User: How does this starting nanobody sit on its target, a DUF1569 domain-containing protein from Bacteroidota?
Target: MPTIFDKKVKEAIIARIRSLNPNSQPLWGKMTVAQMARHCALCEAYYQGKFDLKRSILGRVIGKLALKGLLKDEQPGLRKNSPTPAAFLVDGNVGSLEEEKEKWIALIMQYDNLPVDHFVHWFFGKMTREEIGQFVYRHTDHHLRQFSA
Nanobody: QVQLQESGGGLEQAGDSLRLSCAASGLTSSIYLDGWFRQAPGKEREFVAYISSSGSYTYYTNSVKGRFTISRDNAKNTVYLQMNSLKPEDTAVYYCARGDYFSIFGRPSSYDYWGQGTQVTVSS

Structure prediction before any mutation:
Amino acid sequence: MPTIFDKKVKEAIIARIRSLNPNSQPLWGKMTVAQMARHCALCEAYYQGKFDLKRSILGRVIGKLALKGLLKDEQPGLRKNSPTPAAFLVDGNVGSLEEEKEKWIALIMQYDNLPVDHFVHWFFGKMTREEIGQFVYRHTDHHLRQFSA
Amino acid sequence: QVQLQESGGGLEQAGDSLRLSCAASGLTSSIYLDGWFRQAPGKEREFVAYISSSGSYTYYTNSVKGRFTISRDNAKNTVYLQMNSLKPEDTAVYYCARGDYFSIFGRPSSYDYWGQGTQVTVSS
Repeated sequence: MPTIFDKKVKEAIIARIRSLNPNSQPLWGKMTVAQMARHCALCEAYYQGKFDLKRSILGRVIGKLALKGLLKDEQPGLRKNSPTPAAFLVDGNVGSLEEEKEKWIALIMQYDNLPVDHFVHWFFGKMTREEIGQFVYRHTDHHLRQFSA
Repeated sequence: QVQLQESGGGLEQAGDSLRLSCAASGLTSSIYLDGWFRQAPGKEREFVAYISSSGSYTYYTNSVKGRFTISRDNAKNTVYLQMNSLKPEDTAVYYCARGDYFSIFGRPSSYDYWGQGTQVTVSS
């Protein structure tokens, strides 16, 4: 499983982000490309400890098993149109695509110096650094593929 | 609209302690970063520490880790920097800053609001 902490993986992700243009259309879901970039930037901020969320009751019961299954090569990847917590929903106006890409890329670059030494995900519970890196890659890759990038 | 005011700077001896305060006024979003930066004469402003709005997450630059502690009292809308084991190289003007969660820890230009600064001088 690729990880966002790998320099080549991160550079490839950044190149894919830069390839997005205002005409990029989603293969699924209803987000515009600029809304997707804002959504992903919010998720990066979350994984970097900028804010925390209340734990899911279901996540307390099955979160660690769900994470382990999601990160295995034999398990299904992220589902298209998966439910998103309200804190990550992007509706209404966002900045220009270039502004949103710039914010997102800056946060991707910040993974070189991840500021937190621990992280408790609202659903998965406590995540190791390796689990964070793999999930961030998986989530980012999912949304880039959503927009043929 | 948001105003930040630092206090608590002064002249100290190496090995002493000092506590800085940053009082915030005005309305912001409920989710923000607060940080401390410092600027020595002839140098660029550098990151010192940050704290999330809930206080759950903190981060420190390597040169202060273990000596400085950032904290907050949300009832007073105040952020603190406890500076222990002071060294002459800690001599600088200290600034508090506030930004949203898109702010980049080590990038001053990503923060929206700044205090005027408070001088800390550490003699050997």

Model: Nothing here is measured in a lab; structures and effects alike are computed predictions. With each chain numbered sequentially, CDR1 and CDR2 meet the target's G49–D52 loop, and CDR2 also reaches its P115–F119 loop. CDR3 touches both loops and the helices carrying target L42 and L107.

User: The first trial makes the binder replacements Y59E and F105L. Y59 rests on target P115, and F105 on target K50, Q110 and P115. Would dropping this pair mean missing a better binder?

Model: No, predicted binding declines sharply, and no reliable pose emerges. A charge and a smaller side chain may cover P115 poorly, but their effects are inseparable.

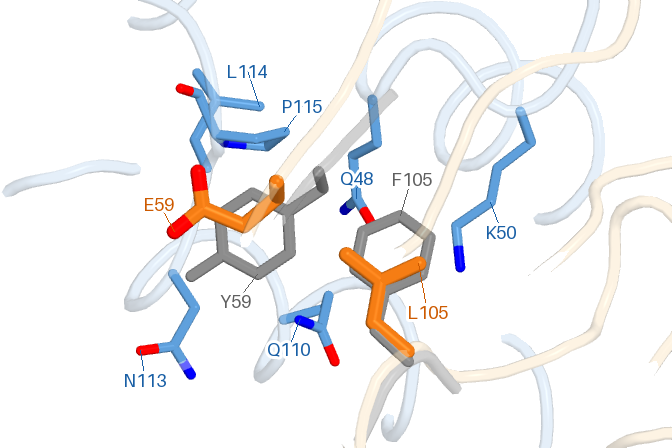
Y59E and F105L near target K50, Q110 and P115, with old side chains gray, new ones orange and target residues blue. Only one of the repeated predictions is pictured each time, with dashes for its possible hydrogen bonds; the text follows the consensus of the predictions, so the two can differ.

User: Y50 hydrogen-bonds to the target's G49 backbone, while S52 grazes target G49 and K50. Weaker or stronger with Y50K and S52P?

Model: Much weaker, as modelled, with no dependable placement. Lysine may repel target K50, or proline may distort CDR2.

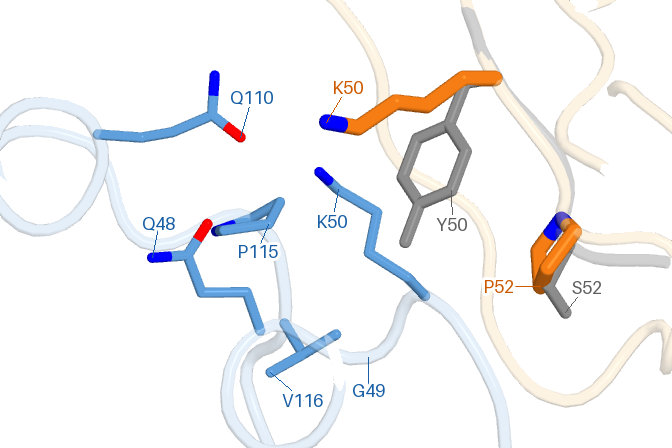
Y50K and S52P overlaid on the earlier pose, near target G49 and K50.

User: S54 hydrogen-bonds to target D52. Y57 contacts target G49, D52, V116 and F119; Y101 contacts target L42, F51 and K50. How do S54A, Y57G and Y101F alter the interaction?

Model: It is predicted to diminish, and the pose is uncertain. Losing Y57's broadly packed ring is one plausible cause.

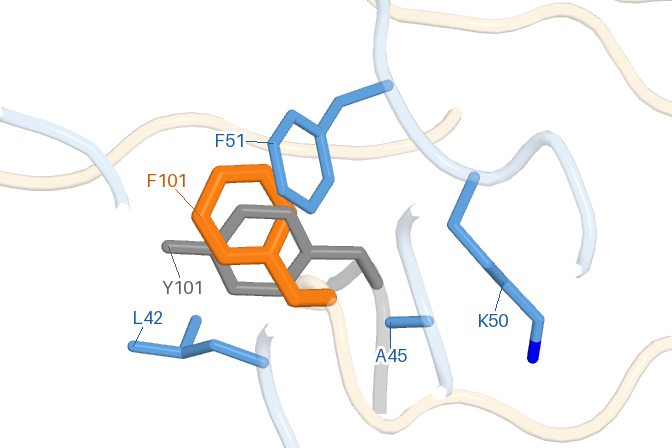
Y101F near target L42, K50 and F51.

User: Y50W and Y57F replace the tyrosines beside target G49. I'm tempted to skip them. Would I lose a better binder?

Model: No, computed binding falls steeply, without a trustworthy pose. Tryptophan may be too bulky, or Y57's hydroxyl may matter.

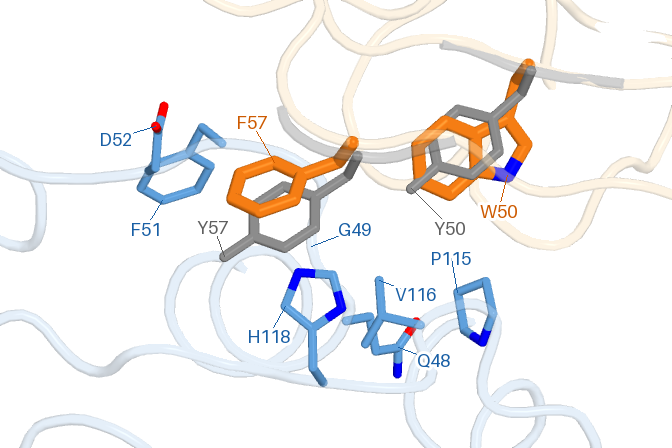
Y50W and Y57F overlaid on the earlier pose, near target G49, D52 and V116.

User: Y57L and Y101H change the rings against target V116 and L42, respectively. Weaker or stronger?

Model: Far weaker in prediction, with no settled pose. Both smaller side chains may fill their sites poorly.

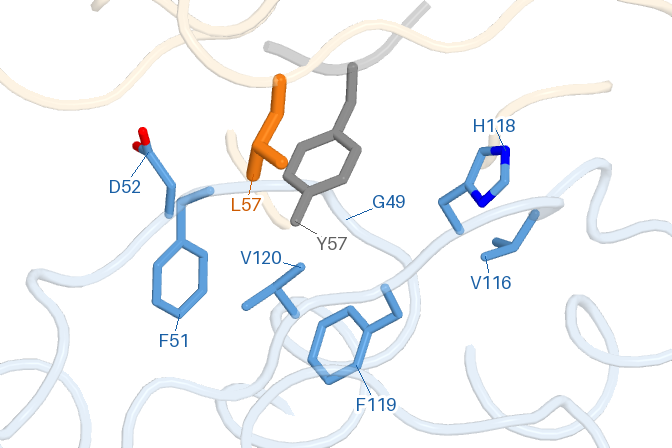
Y57L near target V116, H118 and F119.

User: S56 hydrogen-bonds to target D52. What does S56A do alongside Y57I and Y101D, which change those same rings?

Model: The modelled interaction is greatly diminished, and placement is unreliable. Aspartate probably suits the greasy surface of target L42 and F51 badly, though any of the three could contribute.

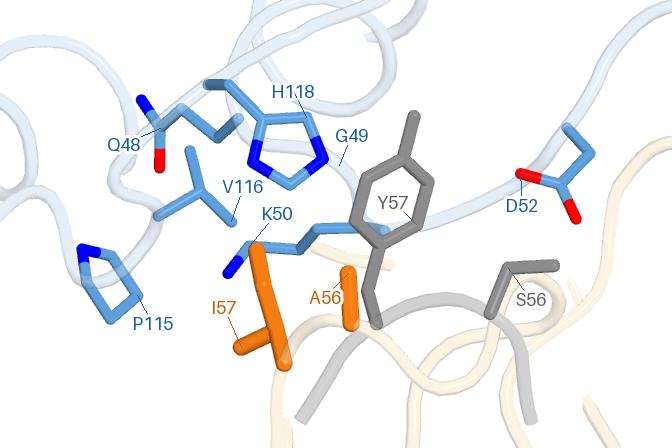
S56A and Y57I near target D52 and V116.

User: S54R, S56R and Y59K replace both serines bonded to target D52 and the tyrosine on target P115. Would omitting them cost me a better binder?

Model: Yes, keep them; predicted binding improves, making this the best design so far. Both arginines hydrogen-bond to target D52 through backbone atoms. R54 also lies along target L53 and K54, R56 reaches target V120, and K59 keeps the P115 contact. Binder S52 and S53 gain bonds to D52, while F102 leaves target R38, A41 and L42. Longer side chains and added bonds plausibly secure CDR2.

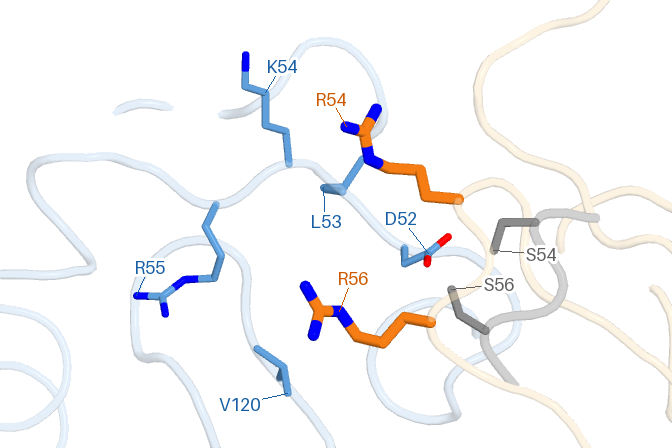
S54R and S56R near target D52, L53, K54 and V120.

User: On that design, K59 touches target P115 and S103 makes a backbone hydrogen bond to target K50. Weaker or stronger with K59R and S103N?

Model: Weaker, by prediction. Both contacts persist, so they don't explain the decline.

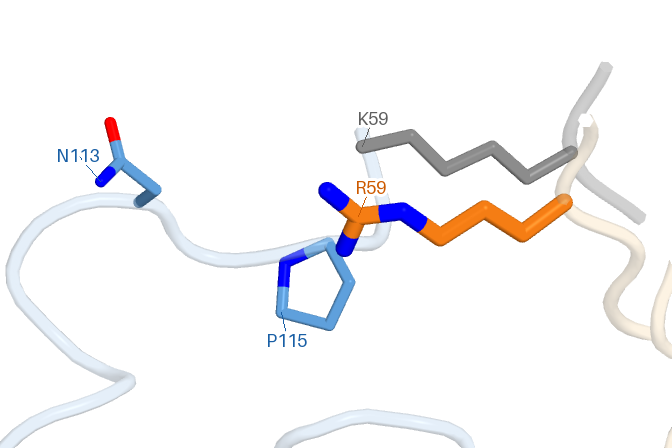
K59R near target N113 and P115.

User: L33 touches target K50, S52 contacts target F51 and D52, and R56 contacts target D52 and V120. State the effect of L33T, S52A and R56H.

Model: The predicted interaction drops drastically, leaving no credible pose. Alanine cannot make serine's hydrogen bond to D52, which may be part of the cost.

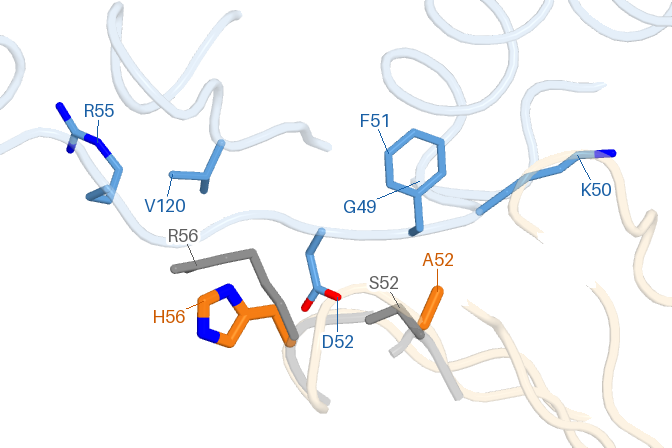
S52A and R56H overlaid on the earlier pose, near target F51, D52 and V120.

User: Y50 bonds to the target's G49 backbone, and G106 has no lasting target contact. If I drop Y50F with G106D, do I miss a better binder?

Model: Yes, computed binding is far better, and this becomes the best design so far. F50 gives up the hydrogen bond and rests against target K50. Binder F102 gains target A106 and L107, while F105 leaves K50. D106 makes no lasting contact. A better-seated ring or a reshaped CDR3 could be responsible.

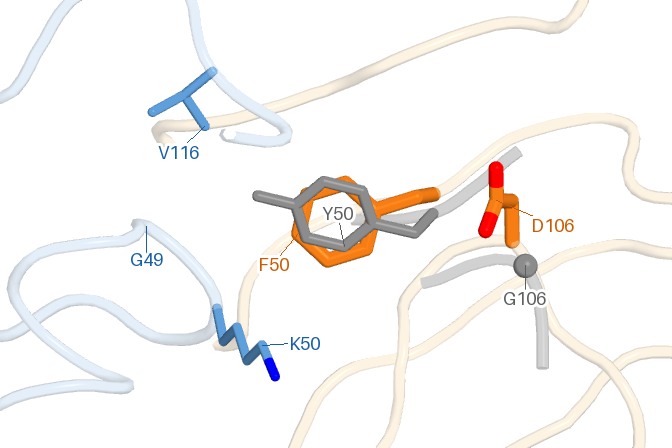
Y50F and G106D, with target G49, K50 and V116.

User: Y57 now also bonds to the target's V120 backbone. Y101 bonds to target R38 and touches A41, L42, A45 and L107. Weaker or stronger with Y57W and Y101D?

Model: Much weaker, as predicted, with no convincing pose. Both tyrosines combine ring packing with a hydrogen bond, which these replacements probably cannot reproduce.

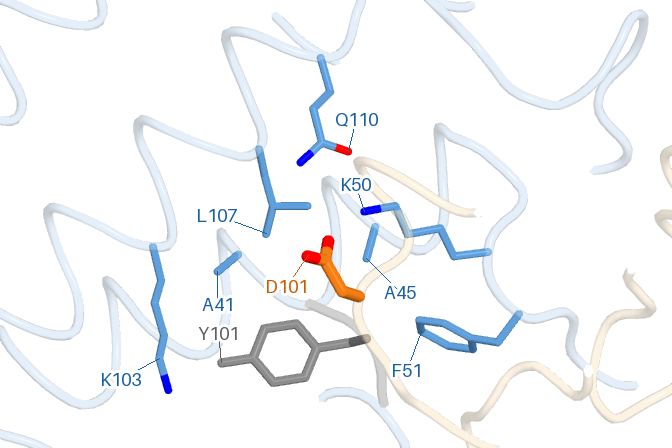
Y101D overlaid on the earlier pose, near target A41, A45 and L107.

User: With Y101 against those helices and F105 on target P115, how do Y101R and F105W change the interaction?

Model: It is greatly diminished in the model. R101 touches target L42 and F51 and bonds to the A87 backbone, but loses R38. W105 stays on P115, and binder S103 loses its bond to target K50. CDR3 seems to settle less favorably.

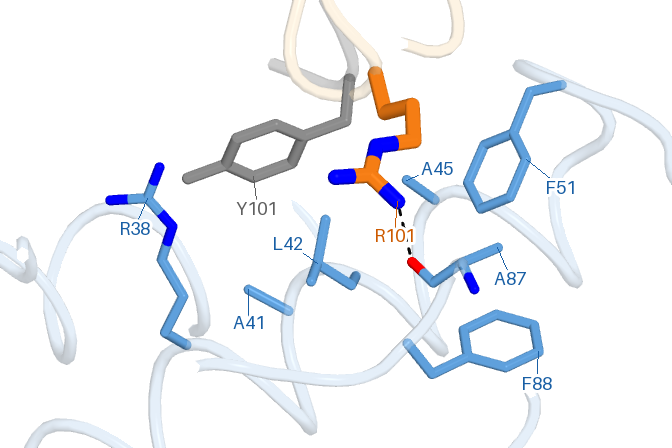
Y101R near target R38, L42, F51 and A87.

User: F102 touches target K103, A106 and L107, and F105 touches P115. Would discarding F102I with F105V forfeit a better binder?

Model: Yes, it is expected to bind better and becomes the best design so far. I102 retains only K103, and V105 retains P115. The contacts don't explain the gain; perhaps compact, branched side chains seat CDR3 more easily.

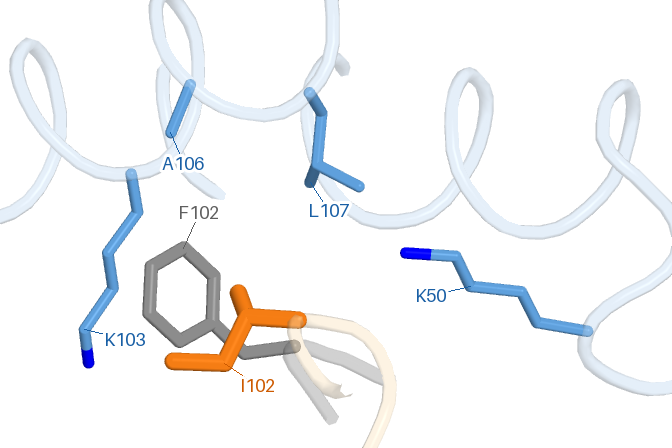
F102I near target K103, A106 and L107.

User: S53 bonds to target D52 through backbone and side chain, and K59 touches target P115. Weaker or stronger with S53F and K59G?

Model: Far weaker, computationally. F53 keeps only the backbone bond, G59 loses contact, and binder F50 shifts from target K50 to P115. Losing both side-chain contacts may loosen CDR2.

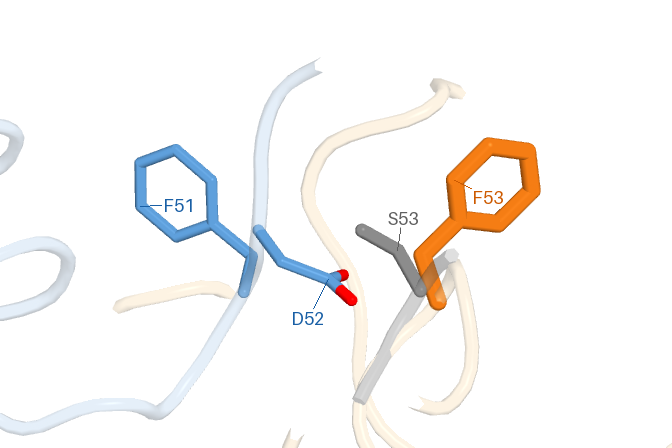
S53F near target F51 and D52.

User: L33 rests on target K50, and S53 bonds to target D52. What is the effect of L33Y and S53N?

Model: The predicted interaction is about unchanged, so neither is kept. Y33 still touches K50; N53 touches target F51 and bonds to D52's backbone. Binder R54 gains a salt bridge to D52 while G55 loses its bond there, so changes may cancel.

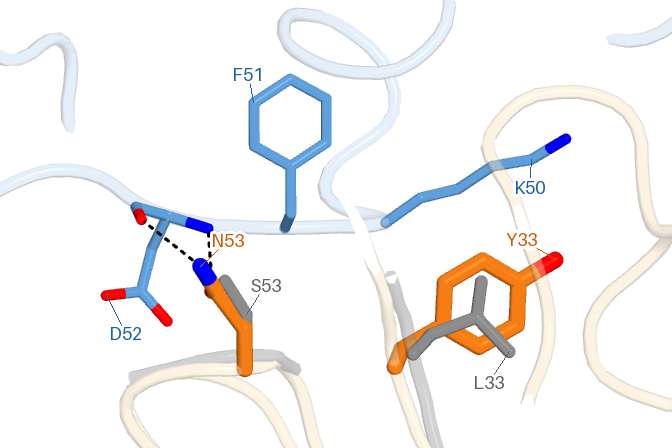
L33Y and S53N near target K50, F51 and D52.

User: S52 touches target F51 and bonds to D52; I102 touches target K103. Would leaving out S52E with I102T mean missing a better binder?

Model: No, modelled binding declines. T102 keeps K103, but E52 puts negative charge beside target D52, and binder S53 loses its bonds there. Repulsion may outweigh the new salt bridges from binder R54 and R56 to D52.

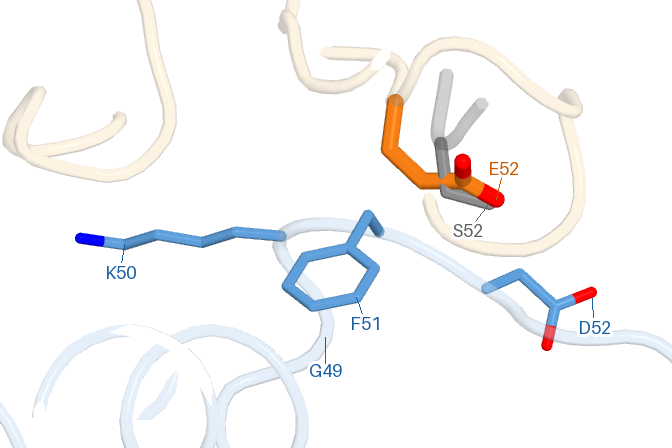
S52E near target K50, F51 and D52.

User: S30 has no lasting contact, S52 bonds to target D52, and V105 touches target P115. Weaker or stronger with S30P, S52A and V105S?

Model: Much weaker, in prediction. Neither P30 nor S105 holds a contact, A52 touches target K50 instead, and binder S53 again loses D52. This suggests S52's hydroxyl organizes the neighboring bonds, though losing P115 may also count.

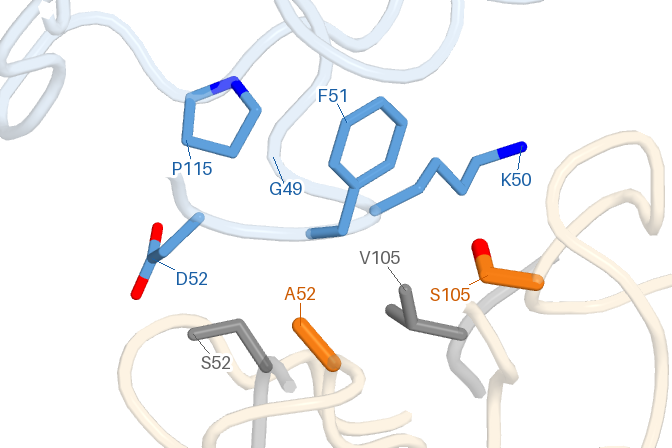
S52A and V105S near target K50, D52 and P115.

User: Which design is best overall, and what does this target want?

Model: The best carries Y50F, S54R, S56R, Y59K, F102I, F105V and G106D. It is predicted to bind far better than the start, with a confidently modelled interface.
Final sequence: QVQLQESGGGLEQAGDSLRLSCAASGLTSSIYLDGWFRQAPGKEREFVAFISSRGRYTKYTNSVKGRFTISRDNAKNTVYLQMNSLKPEDTAVYYCARGDYISIVDRPSSYDYWGQGTQVTVSS

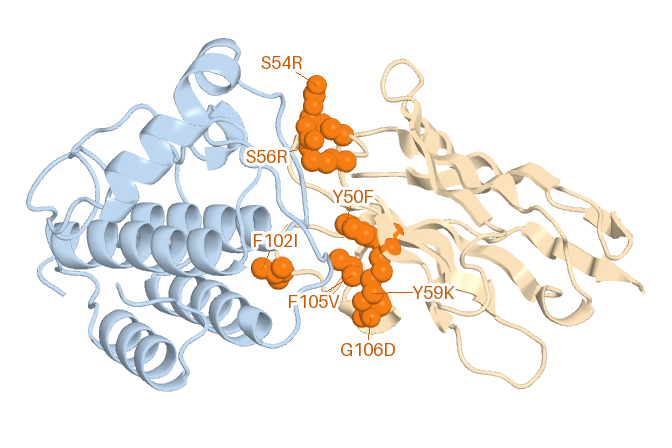
The final complex, with the target pale blue, the binder pale orange and changed side chains as orange spheres.

The predictions favor surrounding target D52 with hydrogen bonds from binder residues 52–56: serine at 52, a small polar residue at 53, and long arginines at 54 and 56. They favor tyrosine at binder 57, against target V116–V120, and at 101, against target R38 and L42. Binder F50, L33 and S103's backbone hold target K50, K59 and V105 cover target P115, and compact I102 meets target K103.

Every replacement comes in combination, so individual credit remains uncertain. Still, the predictions argue against replacing binder S52, Y57 or Y101, putting negative charge beside target D52, or stripping side-chain contacts from target P115.